# Minibinder against Antrihabitans 2-isopropylmalate synthase

Target sequence: MNTITRSTDPFTARFGIASPRTLQAETAGISWSEFLERYSPTSGPMRLREWSVSPGIAGMRSYDGILDIDGRVAAFSTAATGPIAALTTFLHEAGHGVEILAFHQRPVAEGTATFVHCEHDGRRHWAIAISDSPTDSALRAIIAGANILSAKGR

Starting binder: MIIRRFRVRYGDREGLIVVLDDAENGRAIVILFDEEGEIARTPEAVVPNDPELYEEVRDFFIAQLARVFDRLLGLPPGSVEMTEEPN

The predicted pose of the binder on its target:
């Protein structure tokens, strides 16, 4: 008989802050290094090099980004309602589009952890990024999701 | 927490997007209904520390569910008309 209910995923164990419930279930008992390899890989066809925001026209803001995609530098410069819309539109146009099924953020000591549950062509995967701001963390999590789903689809 | 409602329409076809909008805590759930019941939802969005980003994520999910209704009707993205209704 096992009376111990496993409830600790590596994110919660490391930060003392709950990750999304479905992610907790699928990551219970794995190590922090396995967690990062699965959900925040450093590999894949895309890397967000930098991004910025500037004033736009009539109250809309301009979002600029520089990425590496398939070994080449790519850039976007778009007036948009927000940085997530700007990046996701660009990724769709570049052939690496993803749908976002869930979006969660948690404050942690290093800044902000963002969790996105991504989908492409019926395949679903969580992706995670931790960085020093809510917006940067969000964009990097989306890139991680696009990379994960691009690798699995090839 | 505020319950917000958006009607989506194309011709005589109609659906409803319901938003459980807790902006104070940066939490939202967005659900799409047709006349027979719930047909899609986004799981909880949780953006507690950036109100502007919260609003973007919430609105992103509302638009995403409007596109689900476009696809249900066999239409290109952006075909349905969406209007917010008073509570």

All structures here are modelled, and every effect on binding is a prediction rather than a measurement.

## Helix 1, strand 4 and the loop between them

The first mutant is Q64E, in the binder's helix 1, where Gln64 hydrogen-bonds to the backbone of target Ile100. With this swap, predicted binding weakens sharply, and the complex cannot be modelled reliably. Glutamate lacks the amide that donates a hydrogen bond, and its charge may clash with target Glu99.

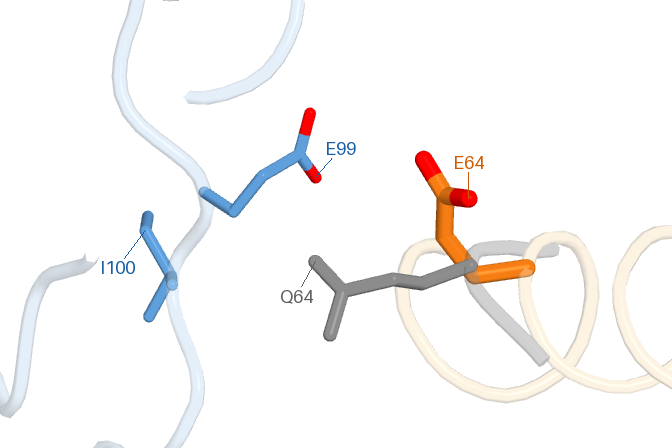
The Q64E swap beside target Glu99 and Ile100, with the old side chain gray, the new one orange and target residues blue. In every panel, a dashed line is a polar contact in that particular model; the text goes by what most predictions agree on, which may be fewer bonds.

N49D changes binder loop residue Asn49, which only grazes target Pro107. I'd call it a big winner for predicted binding, and it becomes the template, the design on which further swaps are made. Asp49 touches Pro107 just as lightly, so the contacts don't explain the gain.

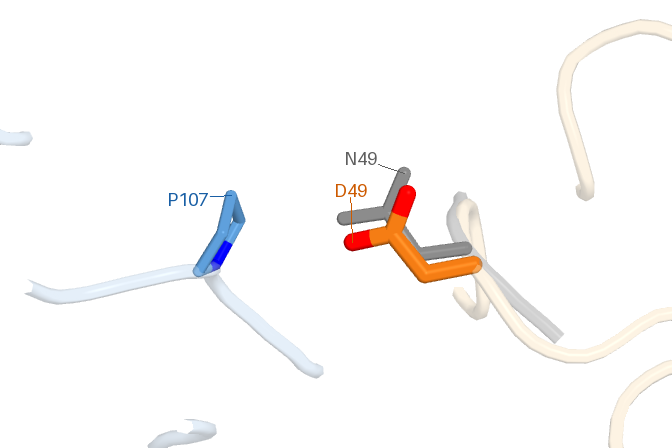
The N49D swap near target Pro107.

T42V sits in the binder's strand 4, where Thr42 makes no consistent contact with the target. After this swap, the binder likely binds much more loosely, so the template keeps threonine. Val42 rests against target Leu101, as does binder Val68, while binder Glu56 loses target Pro83. The added nonpolar contact may come at the cost of how the rest of the binder sits.

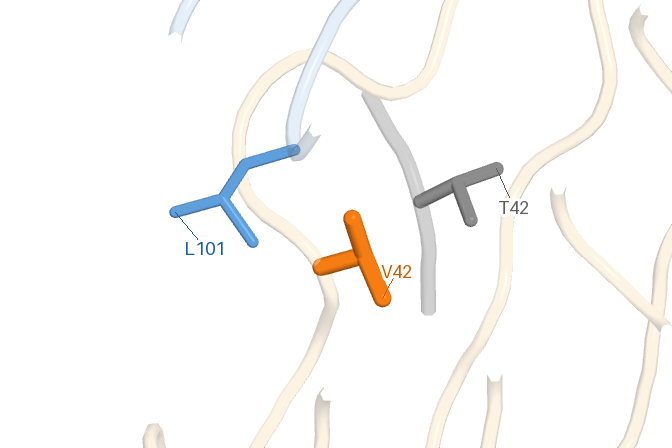
The T42V swap beside target Leu101.

L53I alters helix 1, where binder Leu53 lies against target Ile84 and Pro134. With the template as the baseline, it raises predicted affinity and is carried forward. Ile53 keeps Pro134 and trades Ile84 for target Phe103, and binder Arg71 gains a salt bridge to target Asp121. Branching closer to the backbone may fit this nonpolar patch better.

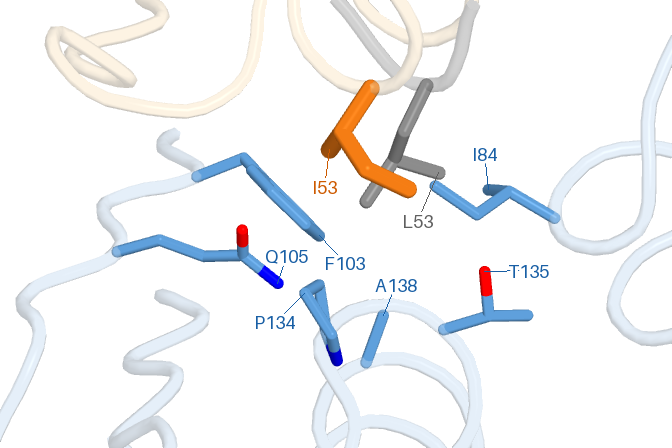
The L53I swap among target Ile84, Phe103, Gln105, Pro134, Thr135 and Ala138.

## Along the target's strand and its surroundings

V47L enlarges binder loop residue Val47, which leans on target Phe103. The mutant comes out likely far looser than the template and is dropped. No dependable binding position emerges, perhaps because this spot is closely fitted to valine's compact shape.

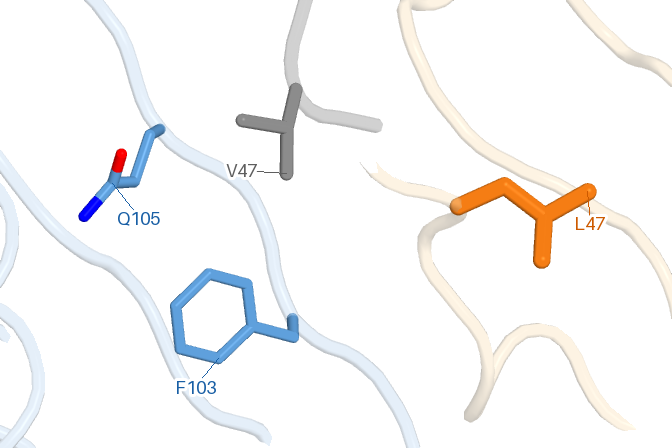
The V47L mutant laid onto the template's pose, with target Phe103 and Gln105.

L72Q replaces binder Leu72, a helix 1 residue touching target Leu101. When it is applied, the hold on the target should weaken greatly, so leucine stays. Gln72 makes no lasting contact, and binder Arg67 and Arg71 lose contacts too. A polar amide is probably a poor partner for the target's leucine, and its arrival may unsettle this end of the helix.

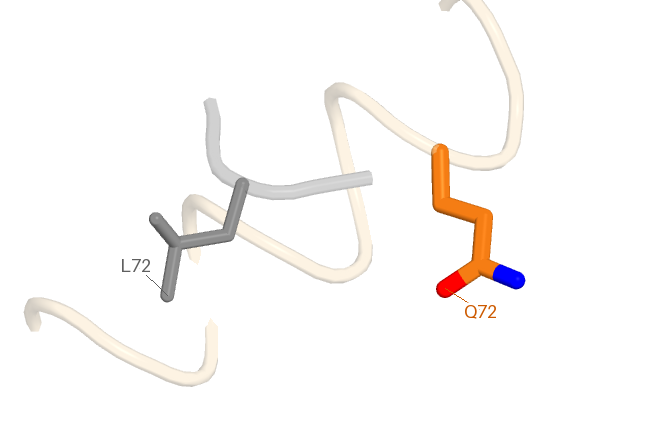
The L72Q swap, with the old binder laid onto the new pose and no target residue near enough to draw.

V47S puts a small polar residue where binder Val47 meets target Phe103. On the predictions, I'd call it a heavy loser for binding, and it is set aside. Ser47 hydrogen-bonds to target Gln105 but gives up Phe103, and binder Glu44 loses its backbone bond to target Leu101. Together with the leucine result, this suggests that both valine's size and its nonpolar surface matter.

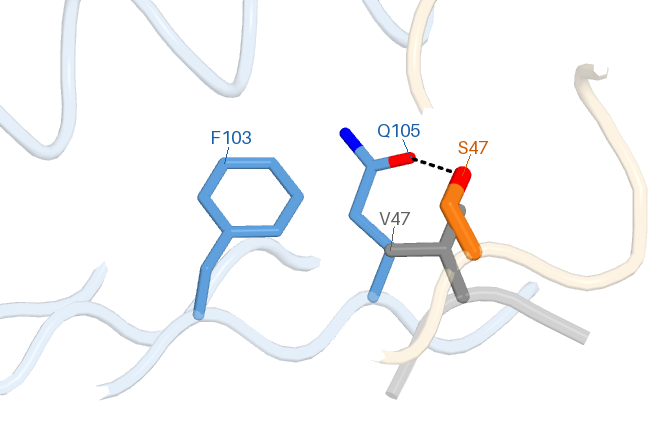
The V47S swap beside target Phe103 and Gln105.

E44M changes the middle of the binder's strand 4. Glu44 pairs backbone to backbone with target Leu101 and Phe103, touches Ala102 and hydrogen-bonds to His104. After the swap, binding is likely much looser, and the template is unchanged. The model finds no convincing arrangement for the pair. Methionine can still form the backbone bonds, so losing the carboxylate near His104 is a plausible cause.

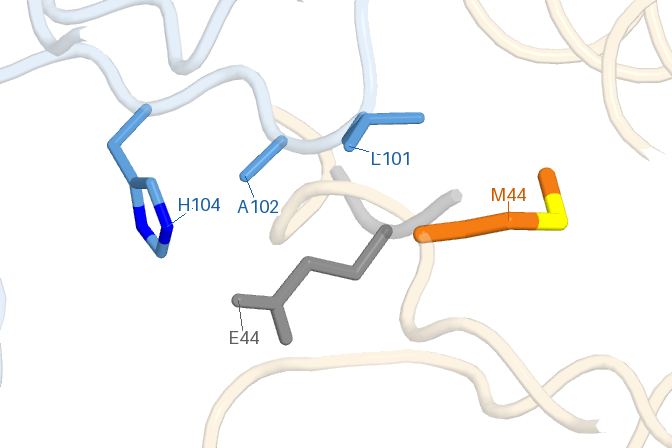
The E44M swap with target Leu101, Ala102 and His104.

R67M removes a charge from helix 1, where binder Arg67 forms a salt bridge with target Glu99 and a hydrogen bond with target His92. Against the template, it lowers predicted affinity steeply and is not kept. Met67 finds no stable partner, and the backbone bond between binder Glu44 and target Leu101 disappears. The acidic Glu99 probably favors a positive neighbor.

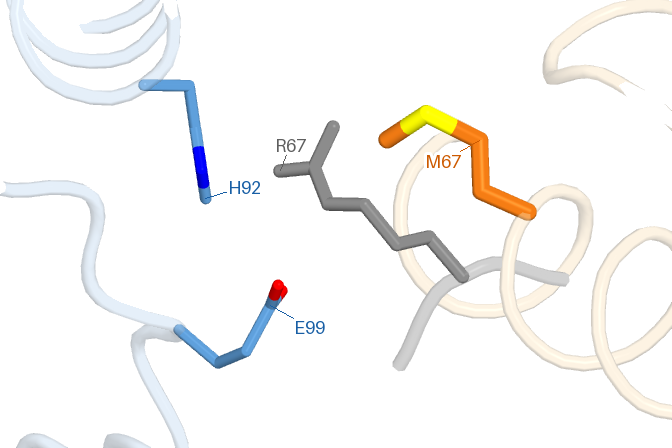
The R67M swap with target His92 and Glu99.

## Around target Ile84 and Pro134

D50V makes a binder loop position nonpolar, at the point where Asp50 touches target Pro134. The predicted outcome is a far looser binder, so aspartate remains. The binder shifts, bringing Val50 against target Phe103, His104 and Gln105, while binder residues 42 to 44 lose contacts with target Leu101. Valine may draw the loop toward a new resting place at the expense of strand pairing.

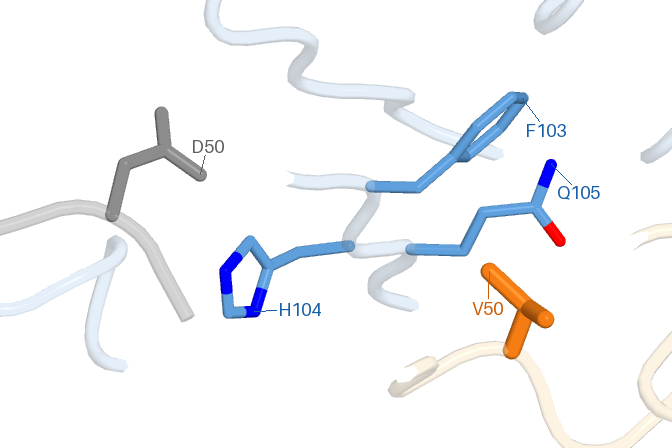
The D50V swap with target Phe103, His104 and Gln105, the old binder laid onto the new pose.

F60M replaces binder Phe60, whose ring projects from helix 1 onto target Ile84, Ala85 and Thr88. With methionine there, binding should be much weaker, and the template keeps its ring. Met60 reaches the same residues plus target Ile100, although binder Arg71 loses its salt bridge to target Asp121. A flexible chain likely fills this site less well than a broad, rigid ring, even while touching more neighbors.

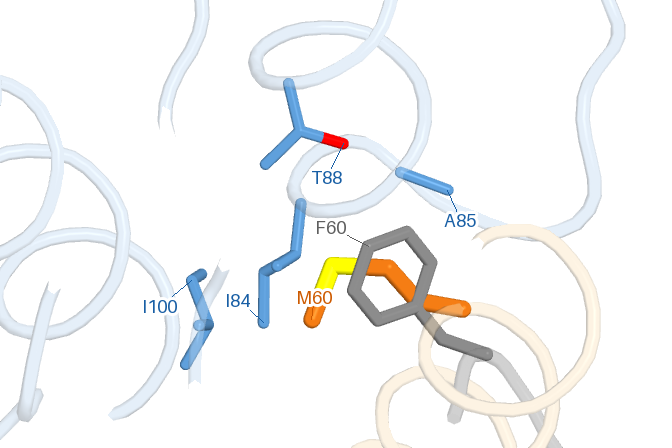
The F60M swap among target Ile84, Ala85, Thr88 and Ile100.

E56T shortens binder Glu56, a helix 1 residue that contacts target Pro83. I'd call it a major loss for modelled binding, and it is discarded. The binder moves, Thr56 lands on target Gln105 and Pro134, and binder Glu44 loses both backbone bonds to the target's strand. Glutamate's reach toward the start of the target helix probably helps hold the binder in register.

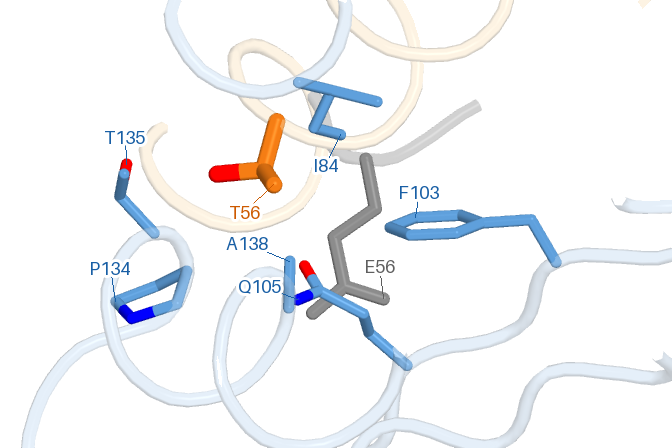
The E56T swap with target Ile84, Phe103, Gln105, Pro134, Thr135 and Ala138, the old binder laid onto the new pose.

## The strand edge and the helix face

E44P returns to binder Glu44, with its backbone bonds to target Leu101 and Phe103 and its hydrogen bond to His104. After this swap, the binder likely binds far more loosely, so glutamate stays. Again no trustworthy complex results. Like methionine, proline has no carboxylate for His104, and it also lacks the backbone NH needed for full pairing.

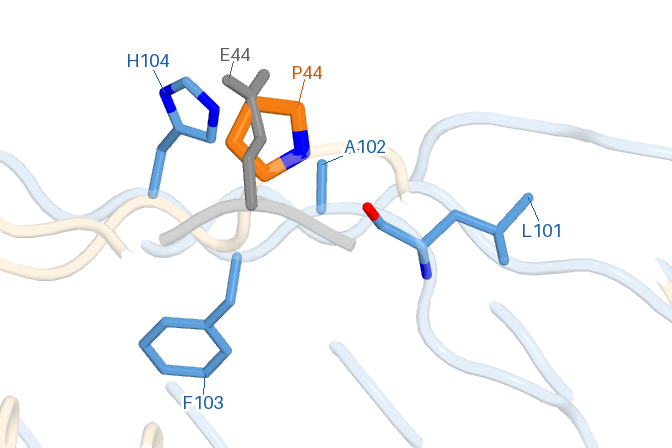
The E44P mutant laid onto the template's pose, with target Leu101, Ala102, Phe103 and His104.

P43A changes the neighboring strand residue, binder Pro43, which rests on target Leu101. Relative to the template, it raises computed affinity and becomes the new template. Ala43 keeps Leu101. Elsewhere in the binder, Arg41 gains a salt bridge to target Glu99, Phe60 reaches target Ile100 and Phe61 reaches target Ala102, while Arg67 lets go of target His92. Removing proline's backbone constraint may let the strand settle more comfortably.

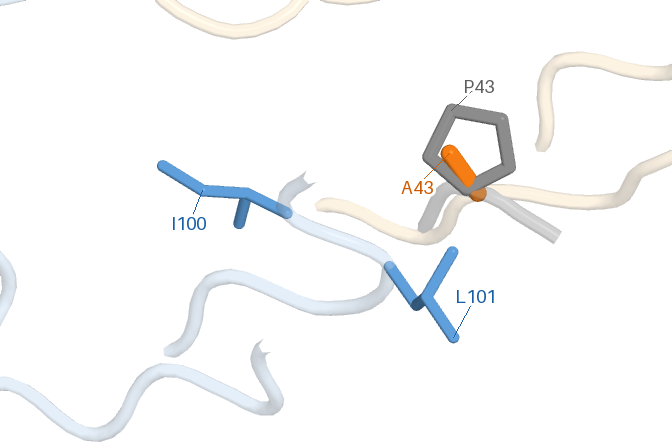
The P43A swap beside target Ile100 and Leu101.

F60Y adds a hydroxyl to binder Phe60, now nestled among target Ile84, Ala85, Thr88 and Ile100. The mutant is likely on par with the template in binding, and phenylalanine is retained. Tyr60 keeps those neighbors and hydrogen-bonds to Thr88. The ring seems to be what counts, and the new bond may only repay the cost of taking the hydroxyl out of water.

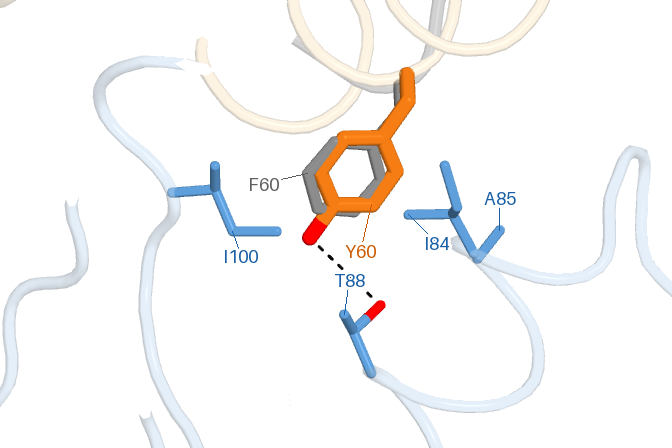
The F60Y swap among target Ile84, Ala85, Thr88 and Ile100.

## What the target favors

The best design combines N49D, L53I and P43A. It is predicted to bind far better than the starting binder, with a confidently modelled interface.

Best binder: MIIRRFRVRYGDREGLIVVLDDAENGRAIVILFDEEGEIARTAEAVVPDDPEIYEEVRDFFIAQLARVFDRLLGLPPGSVEMTEEPN

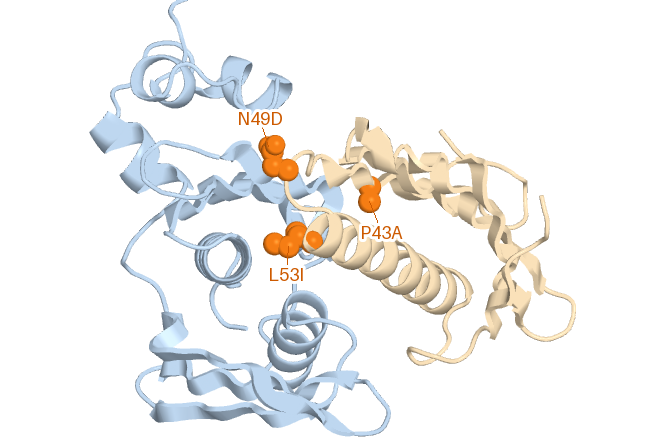
The whole final complex, with the target pale blue, the binder pale orange and side chains that differ from the start as orange spheres.

The predictions favor a binder strand that pairs with the target backbone at Leu101, Phe103 and Gln105, through binder Glu44 and Val46. Glutamate at 44 also engages target His104, and alanine is preferred to proline at binder position 43.

Target Phe103 calls for closely fitted nonpolar side chains, supplied by binder Val47, Ile53, Val57 and Phe61. The patch around target Ile84 and Thr88 favors an aromatic ring at binder position 60, either phenylalanine or tyrosine.

Among the binder's polar residues, the models favor Asp49 in the loop, Glu56 reaching the start of the target helix, and Gln64 bonding to the backbone of target Ile100. Target Glu99 suits positive partners, which in the best design are binder Arg41 and Arg71.

The predictions argue against an acid at binder position 64, methionine at 44, 60 or 67, proline at 44, leucine or serine at 47, threonine at 56 and glutamine at 72. They also disfavor valine at 42 or 50, where new nonpolar contacts come with losses elsewhere in the interface.